# Designing an antibody Fv against the potassium binding protein Kbp

The starting design was an antibody Fv whose heavy chain (HC) and light chain (LC) sat around a short helix and its neighbouring loops on Kbp, a potassium binding protein from Enterobacteriaceae.

Target sequence: MGNIAGISSVDDQVKTTTPAAESQFYTVKSGDTLSAISKQVYGNANLYNKIFEANKPMLKSPEKIYPGQVLRIPEE

Starting design: VH: QITLKESGPTLVKPTQTLTLTCTFSGFSLSNIYVAVSWIRQPPGKALEWLASIRRRDKKRYNPSLKSRLTVTKDTSKNQVVLTMTNMDPVDTATYYCARIYGTSLDYWGQGTLVTVSS VL: DIQMTQSPSSLSTSVGDRVTITCRASQDIEKFLAWYQQKPGKAPKLLIYDATKLQSGVASRFSGSGSGTDFTFTISSLQPEDVATYFCQQNFGTDLTFGQGTKLEIK

Backbone model:
């Protein structure tokens, strides 16, 4: 997904007969941790590192997230 | 308005397979925060989680019952179906479907009592 | 699997009293704990999620605290309509497990 710079919205829609590659975005709220976000979006707190790795180099460590950051949420 | 409702047989004989349907409205299983779960409660006893299903057909099962359980969904009908094989009188319980939103079970169906008896 | 031990199993107290119920997890579950109320013949109702957060539409006399392995549920001033069974539930990882419940009565 290299087309994040506001390229046409059509690029976010994968054709219906193949599995869609999806990323969603999450805006960090006050008091969030990556494990809590992981629990909310995957149903499993133990997948927090997948979120961390998908958001390097903006995120420098899994513990250091701040309100207002927009995180990419990769597919499980 | 979010609702869930369980349907299926209320009496099942030992060794038979139970099939329950959860019909829901007011939300979508395409939502990343959402799952539908099945939970049962024997009369006067604790709640026991059975299975959950979320988007992309991701399924989770109670490990102690996994060999007996199957959960499926039909998103076009807003339905989730639970199948439980080899029923026994100890499986007599009220069966609930409930919505997970994020981290917790925020909406529950009214439940259906399933009696397993000869 | 993660076991939830709830205490006490039953409690009888007076209207206006403070009620405290505890739940212990067999391993660290961070804050992935919820509290539910269940009245006879009814489905459970979510009261508290993420250990401390009050569900929308739930009275402020209900509260939760704790993290890790030890959790507490409190009713600050018991009302007649609070007669029910209360139980905790962990949601760490993929498995859900429930406490055995605390039956609350008014003497």
């Amino acid at each position: 997904m290299g087309n994040i710079a506001g390229i046409s919205s059509v690029d976010d829609q994968v054709k219906t007969t193949t599995p869609a590659a999806e990323s969603q975005f999450y805006t960090v709220k006050s008091g969030d941790t990556l494990s809590a976000i992981s629990k909310q979006v995957y149903g499993n707190a133990n997948l927090y590192n997948k979120i961390f790795e998908a958001n390097k180099p903006m995120l420098k460590s899994p513990e250091k997230i701040y309100p207002g950051q927009v995180l990419r949420i990769p597919e499980e | 308005q979010i609702t869930l409702k369980e349907s299926g047989p209320t009496l099942v004989k030992p060794t038979q397979t139970l099939t329950l349907t959860c019909t829901f409205s007011g939300f979508s299983l395409s939502n990343i925060y959402v799952a539908v779960s099945w939970i049962r409660q024997p009369p006067g006893k604790a709640l026991e989680w059975l299975a959950s299903i979320r988007r992309r057909d991701k399924k989770r099962y109670n490990p102690s019952l996994k060999s007996r359980l199957t959960v499926t969904k039909d998103t076009s009908k807003n339905q989730v179906v639970l199948t439980m094989t080899n029923m026994d009188p100890v499986d007599t319980a009220t069966y609930y479907c409930a919505r997970i939103y994020g981290t917790s079970l925020d909406y529950w169906g009214q439940g259906t009592l399933v009696t397993v008896s000869s | 699997d993660i076991q939830m031990t709830q205490s006490p199993s039953s409690l009888s107290t007076s209207v206006g009293d403070r009620v405290t119920i505890t739940c212990r997890a067999s391993q660290d579950i961070e804050k992935f704990l919820a509290w539910y109320q269940q009245k006879p013949g009814k489905a459970p109702k979510l009261l508290i999620y993420d250990a401390t957060k009050l569900q929308s539409g739930v009275a402020s006399r209900f509260s939760g605290s704790g993290s890790g392995t030890d959790f507490t549920f409190t009713i600050s001033s018991l009302q007649p309509e609070d007669v029910a069974t209360y139980f905790c539930q962990q949601n760490f990882g993929t498995d859900l497990t429930f406490g055995q419940g605390t039956k609350l009565e008014i003497k």

All structures and effects on binding described here were computed, not measured. Numbering runs sequentially along each chain, with no antibody scheme applied.

The light chain covered the helix at target S35 to Y42 and the loop after it. In CDR-L1, LC E30 hydrogen-bonded to target S35, and LC F32 lay against target A36, K39 and A45. In CDR-L3, the backbones of LC N91 and G93 hydrogen-bonded to target K39, while LC F92 and T94 rested on target N44 to N46.

HC I32 and Y33 lay over target Q24, Y26, Q40 and V41, HC R54 met target Y42, and HC T103 touched target K39. The basic HC R56, K58 and R60 faced the target's acidic end, E75 and E76.

## 1. LC G93->V

LC G93->V was predicted to weaken binding. The glycine in CDR-L3 had offered a backbone hydrogen bond to target K39. Glycine fits tight spaces and backbone angles that branched valine does not, which may be the reason, but the mutant could not be placed reliably on the target. The starting design remained the current lead.

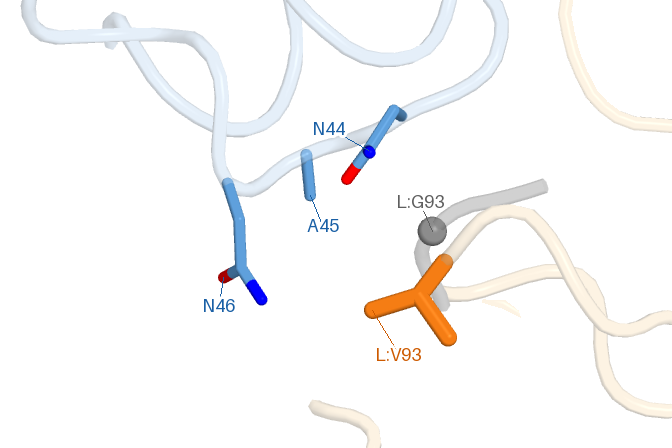
LC G93->V near target N44, A45 and N46, with the old side chain in gray, the new one in orange and target residues in blue. The close-ups each come from a single predicted structure, whose polar contacts are dashed; a bond that most other predictions lack is treated as absent in the text.

## 2. HC I32->T + LC N91->W

HC I32->T + LC N91->W was predicted to be neutral. Threonine kept the isoleucine's contact with target V41 and replaced packing against target Q24 with a hydrogen bond. Tryptophan preserved the backbone bond to target K39, which needs no particular side chain, and also reached target G43. New hydrogen bonds appeared elsewhere, while HC Y33 left target Y26. Neither mutation was kept.

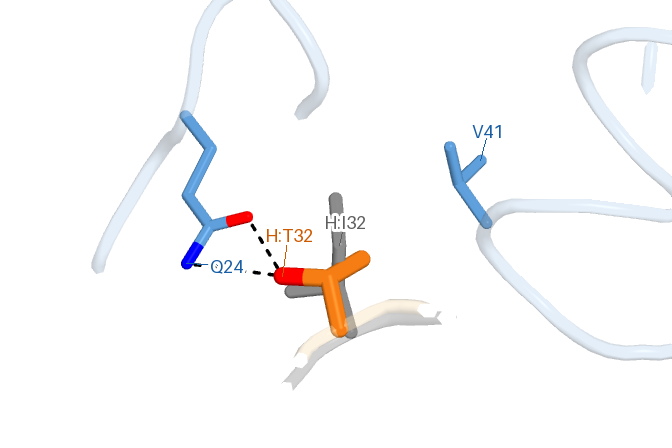
HC I32->T with target Q24 and V41.

## 3. HC Y33->K

HC Y33->K ranked about level with the current lead and was not adopted. The CDR-H1 tyrosine had spread across target Y26, Q40 and V41. Lysine retained only the Y26 contact and brought its positive charge near target K29. Reduced packing and like charges would ordinarily be unfavorable, so the aromatic ring seemed to contribute little.

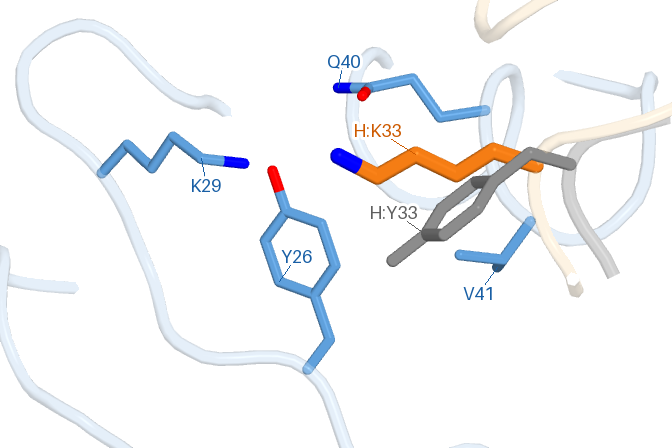
HC Y33->K among target Y26, K29, Q40 and V41.

## 4. HC R54->I + HC R56->N

Predicted binding hardly changed with HC R54->I + HC R56->N. In CDR-H2, isoleucine only grazed target Y42 and G43, and asparagine gave up the salt bridge to target E75 and the hydrogen bond to the backbone of target A20. The Fv shifted, and HC R60 and LC F92 found new bonds to the target backbone. Either these compensated or the two arginines mattered little. The current lead stood.

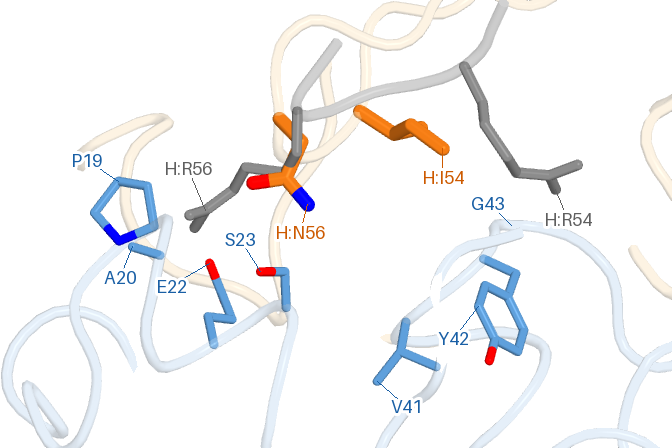
HC R54->I + HC R56->N, with target residues including A20, E22, Y42 and G43.

## 5. HC R60->Y + HC T103->Q

HC R60->Y + HC T103->Q gave neither a predicted gain nor a loss. Tyrosine exchanged the salt bridge to target E76 for a hydrogen bond, and the longer glutamine in CDR-H3 reached target Q40 as well as K39, in a shifted pose. A positive charge at HC position 60 thus appeared optional. The pair was set aside.

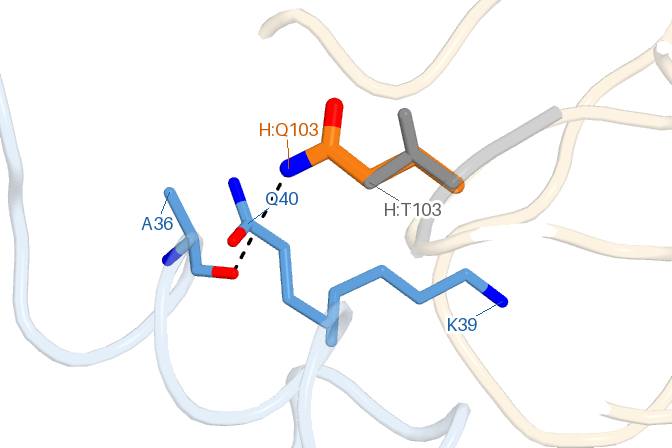
HC T103->Q beside target A36, K39 and Q40.

## 6. HC R56->K

The conservative mutation HC R56->K was predicted to be neutral and was not carried forward. Arginine had engaged target A20 and E75, whereas lysine formed a salt bridge with target E22. Switching acidic partners so freely suggested a loose electrostatic contact with no strict geometry.

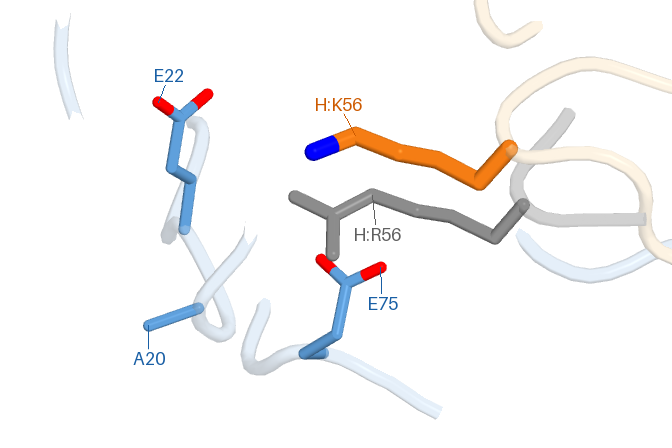
HC R56->K with target A20, E22 and E75.

## 7. HC R60->H + HC T103->S

HC R60->H + HC T103->S was predicted to strengthen binding and became the current lead. Histidine lost the salt bridge to target E76 and found no lasting partner. Serine, a methyl group smaller than threonine, only brushed target K39. Elsewhere, HC Y33 left target Y26, and LC F92 gained a backbone-to-backbone hydrogen bond with target A45.

That bond had also appeared in neutral mutants, so the contacts did not explain the gain, and neither mutation could be credited alone.

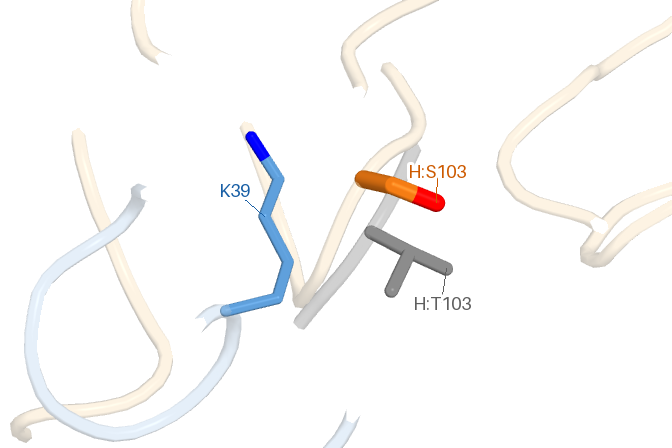
HC T103->S beside target K39, with the old binder laid onto the new pose.

## 8. HC S30->N + HC Y33->L

HC S30->N + HC Y33->L ranked about the same as the current lead, which was retained. HC position 30 made no stable target contact with either side chain. Leucine lay against target Q40 as the tyrosine had, again suggesting that no ring was needed there. The pose moved, and LC F32 lost touch with target A45.

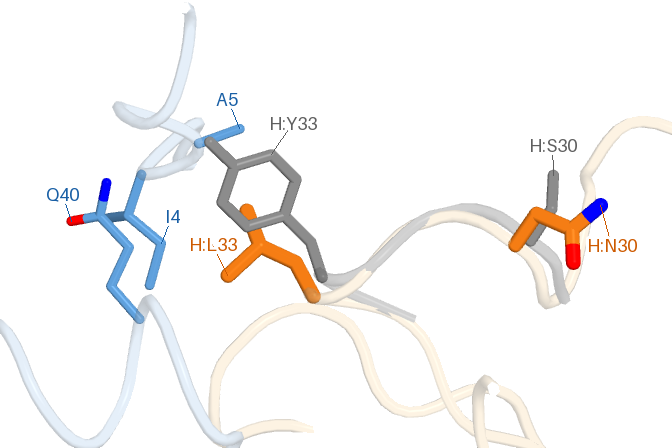
HC S30->N + HC Y33->L with target I4, A5 and Q40, the old binder superimposed on the new pose.

## 9. HC Y33->L + LC T94->G

A large predicted loss followed HC Y33->L + LC T94->G, and the mutant was dropped. The tyrosine had rested on target Q40 and the threonine on target N44, but the new pose was too uncertain to interpret. Since the same leucine was tolerated in mutant 8, suspicion fell on the glycine, which would remove the side chain meeting target N44 and might loosen CDR-L3.

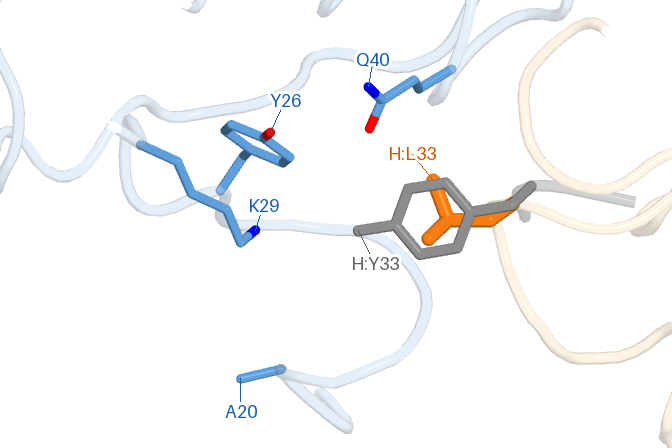
HC Y33->L with target A20, Y26, K29 and Q40.

## 10. LC F32->M

LC F32->M was predicted to be beneficial and joined the current lead. Methionine covered the same target residues as phenylalanine, A36, K39 and A45, and nearby LC E30 gained a hydrogen bond to target T33. Two alanines and the hydrocarbon stem of a lysine offer a small nonpolar surface. A slender, flexible side chain may have fitted it better than a rigid ring, letting CDR-L1 settle against the target.

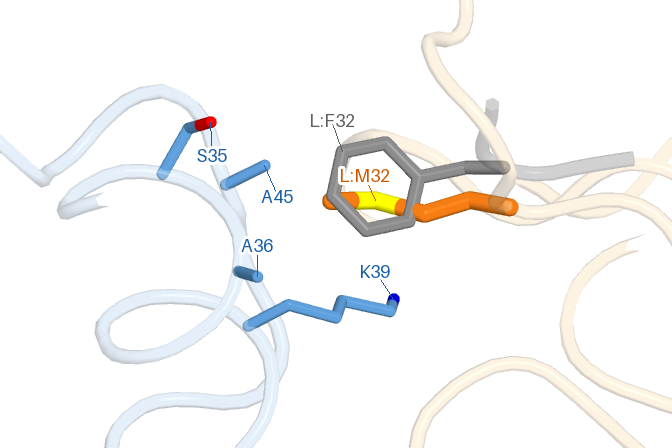
LC F32->M against target S35, A36, K39 and A45.

## 11. LC E30->H + LC F92->W

LC E30->H + LC F92->W ranked far worse and was discarded. Histidine kept the glutamate's hydrogen bond to target S35 but lost the one to target T33. Tryptophan retained the phenylalanine's contacts, adding packing on target S35 and a hydrogen bond to target N46. Extra contacts therefore did not guarantee a better prediction. The lost bond, the lost charge or the bulkier ring could each have been responsible.

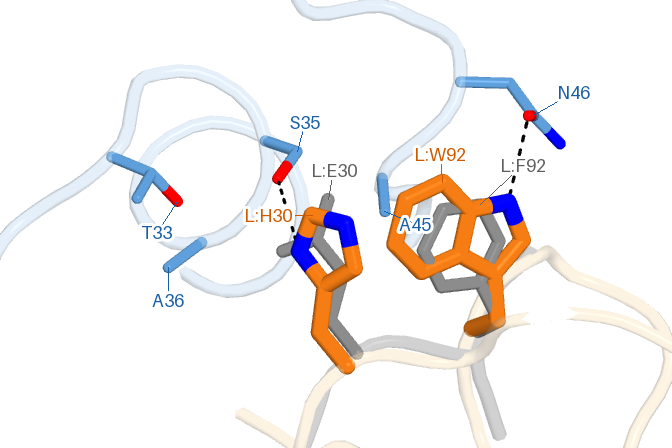
LC E30->H + LC F92->W with target T33, S35, A36, A45 and N46.

## 12. HC S103->T + LC M32->F

HC S103->T + LC M32->F, which restored two starting residues, was predicted to be strongly deleterious. Threonine still touched target K39, and phenylalanine covered the methionine's patch plus target S35, but LC E30 lost its bond to target T33. This mirrored mutant 10 and supported a link between the methionine and that bond. The size of the loss hinted that the serine mattered too. Both HC S103 and LC M32 stayed.

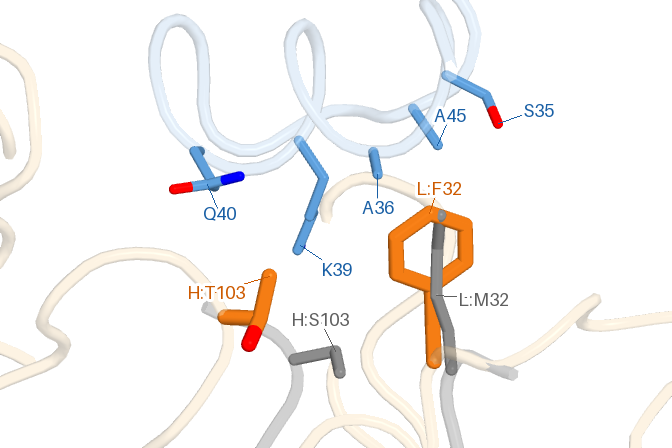
HC S103->T + LC M32->F around target S35, A36, K39, Q40 and A45.

## 13. HC Y33->K + HC Y101->F

HC Y33->K + HC Y101->F produced a predicted gain, and both mutations entered the current lead. Lysine took over the tyrosine's packing on target Q40. HC position 101, in CDR-H3, lost a hydroxyl group but had no persistent target contact before or after. LC E30 now packed against target T33 and released target S35.

The lysine had been neutral in mutant 3, but in a different background, so the phenylalanine could not simply take the credit. The contacts offered no clear explanation.

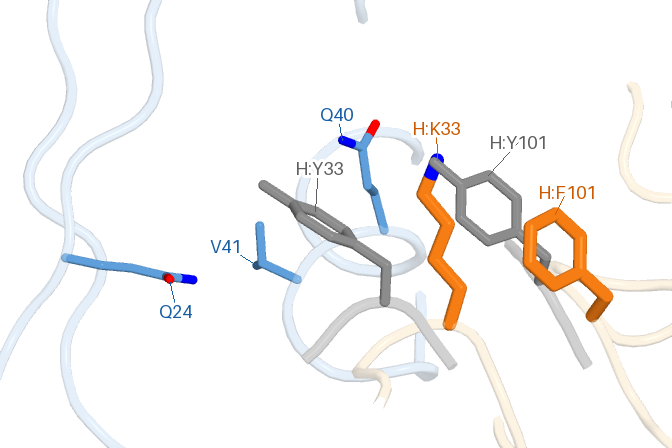
HC Y33->K + HC Y101->F with target Q24, Q40 and V41.

## 14. LC E30->D + LC F92->L

LC E30->D + LC F92->L was predicted to weaken binding greatly and was rejected. Aspartate carries glutamate's charge on a shorter arm, and it lost the hydrogen bond to target T33, merely skimming that region. Leucine kept the backbone bond and packing with target A45 but no longer reached target S35 or N46. Insufficient reach was a plausible cause at either position.

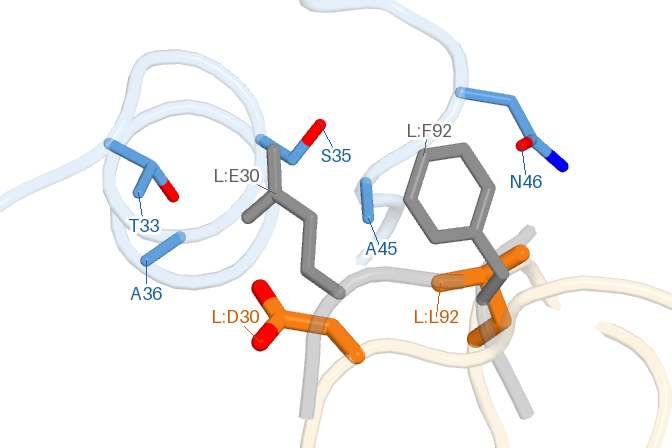
LC E30->D + LC F92->L near target T33, S35, A36, A45 and N46.

## 15. HC S30->N + HC R55->S

HC S30->N + HC R55->S ranked worse, leaving the current lead in place. Neither position held a steady target contact before or after. Even so, HC I32, R54 and S103 gained packing, while LC E30 lost both its bond and its packing with target T33. As the asparagine had been tolerated in mutant 8, removing the CDR-H2 arginine was the likelier cause, perhaps acting indirectly through charge or loop shape.

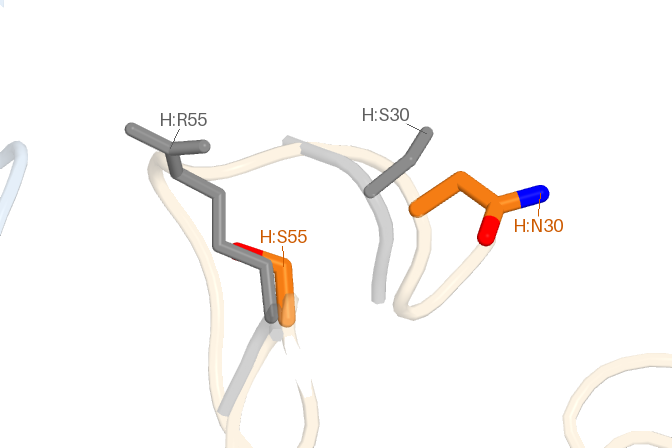
HC S30->N + HC R55->S, with the old binder laid onto the new pose and no target residue close enough to draw.

## 16. LC N91->F + LC G93->L

LC N91->F + LC G93->L brought a large predicted loss and was not kept. Both original residues had held target K39 through their backbones, and the asparagine had added a side-chain hydrogen bond that phenylalanine cannot make. No dependable pose emerged for the mutant. Tryptophan had been tolerated at LC position 91 in mutant 2, whereas replacing LC G93 alone had ranked worse in mutant 1, so losing the glycine probably contributed.

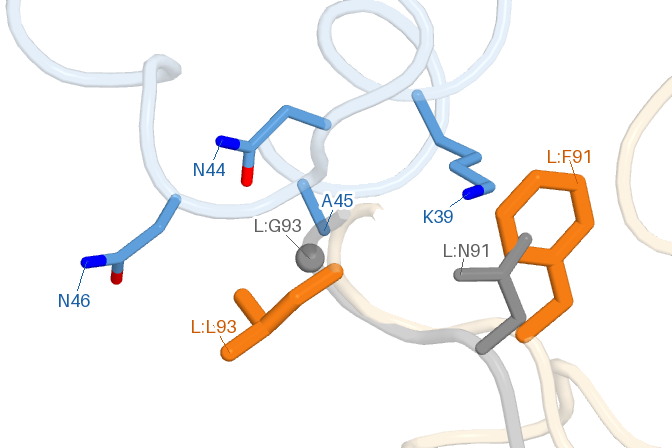
LC N91->F + LC G93->L with target K39, N44, A45 and N46.

## The final design and what Kbp wants from a binder

The best design overall was mutant 13: VH: QITLKESGPTLVKPTQTLTLTCTFSGFSLSNIKVAVSWIRQPPGKALEWLASIRRRDKKHYNPSLKSRLTVTKDTSKNQVVLTMTNMDPVDTATYYCARIFGSSLDYWGQGTLVTVSS VL: DIQMTQSPSSLSTSVGDRVTITCRASQDIEKMLAWYQQKPGKAPKLLIYDATKLQSGVASRFSGSGSGTDFTFTISSLQPEDVATYFCQQNFGTDLTFGQGTKLEIK

It carried HC Y33->K + HC R60->H + HC Y101->F + HC T103->S + LC F32->M. It ranked far better than the start, although its interface was predicted with only moderate confidence.

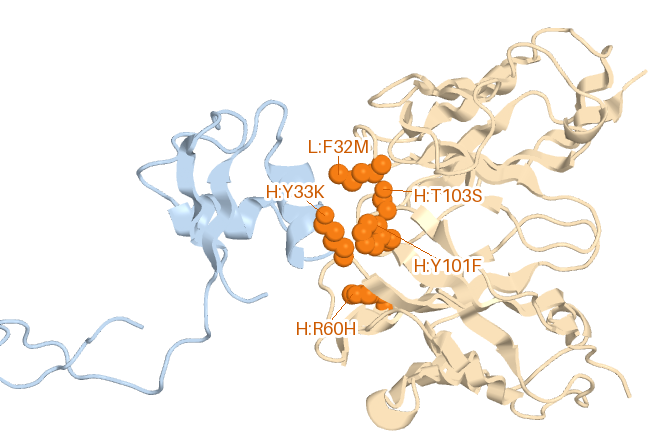
The whole final complex, with the target in pale blue, the binder in pale orange and side chains that differ from the start as orange spheres.

The predictions favored an interface carried mainly by the light chain and centred on target K39. In CDR-L3, this meant backbone hydrogen bonds from LC N91 and G93, a phenylalanine at LC position 92 spanning target S35, A45 and N46, and LC T94 against target N44. In CDR-L1, it meant a flexible, nonpolar LC M32 over target A36, K39 and A45, and a glutamate at LC position 30 long enough to bond with target T33.

The heavy chain was more permissive. HC I32, K33 and K58 supplied packing on target V41, Q40 and E76, while the salt bridges to the target's acidic end appeared dispensable. A small serine at HC position 103 may have helped.

The predictions argued against enlarging LC G93 or returning a ring to LC position 32. On the less direct evidence of paired mutations, they also disfavored glycine at LC position 94, replacing LC E30 while resizing LC F92, and removing HC R55.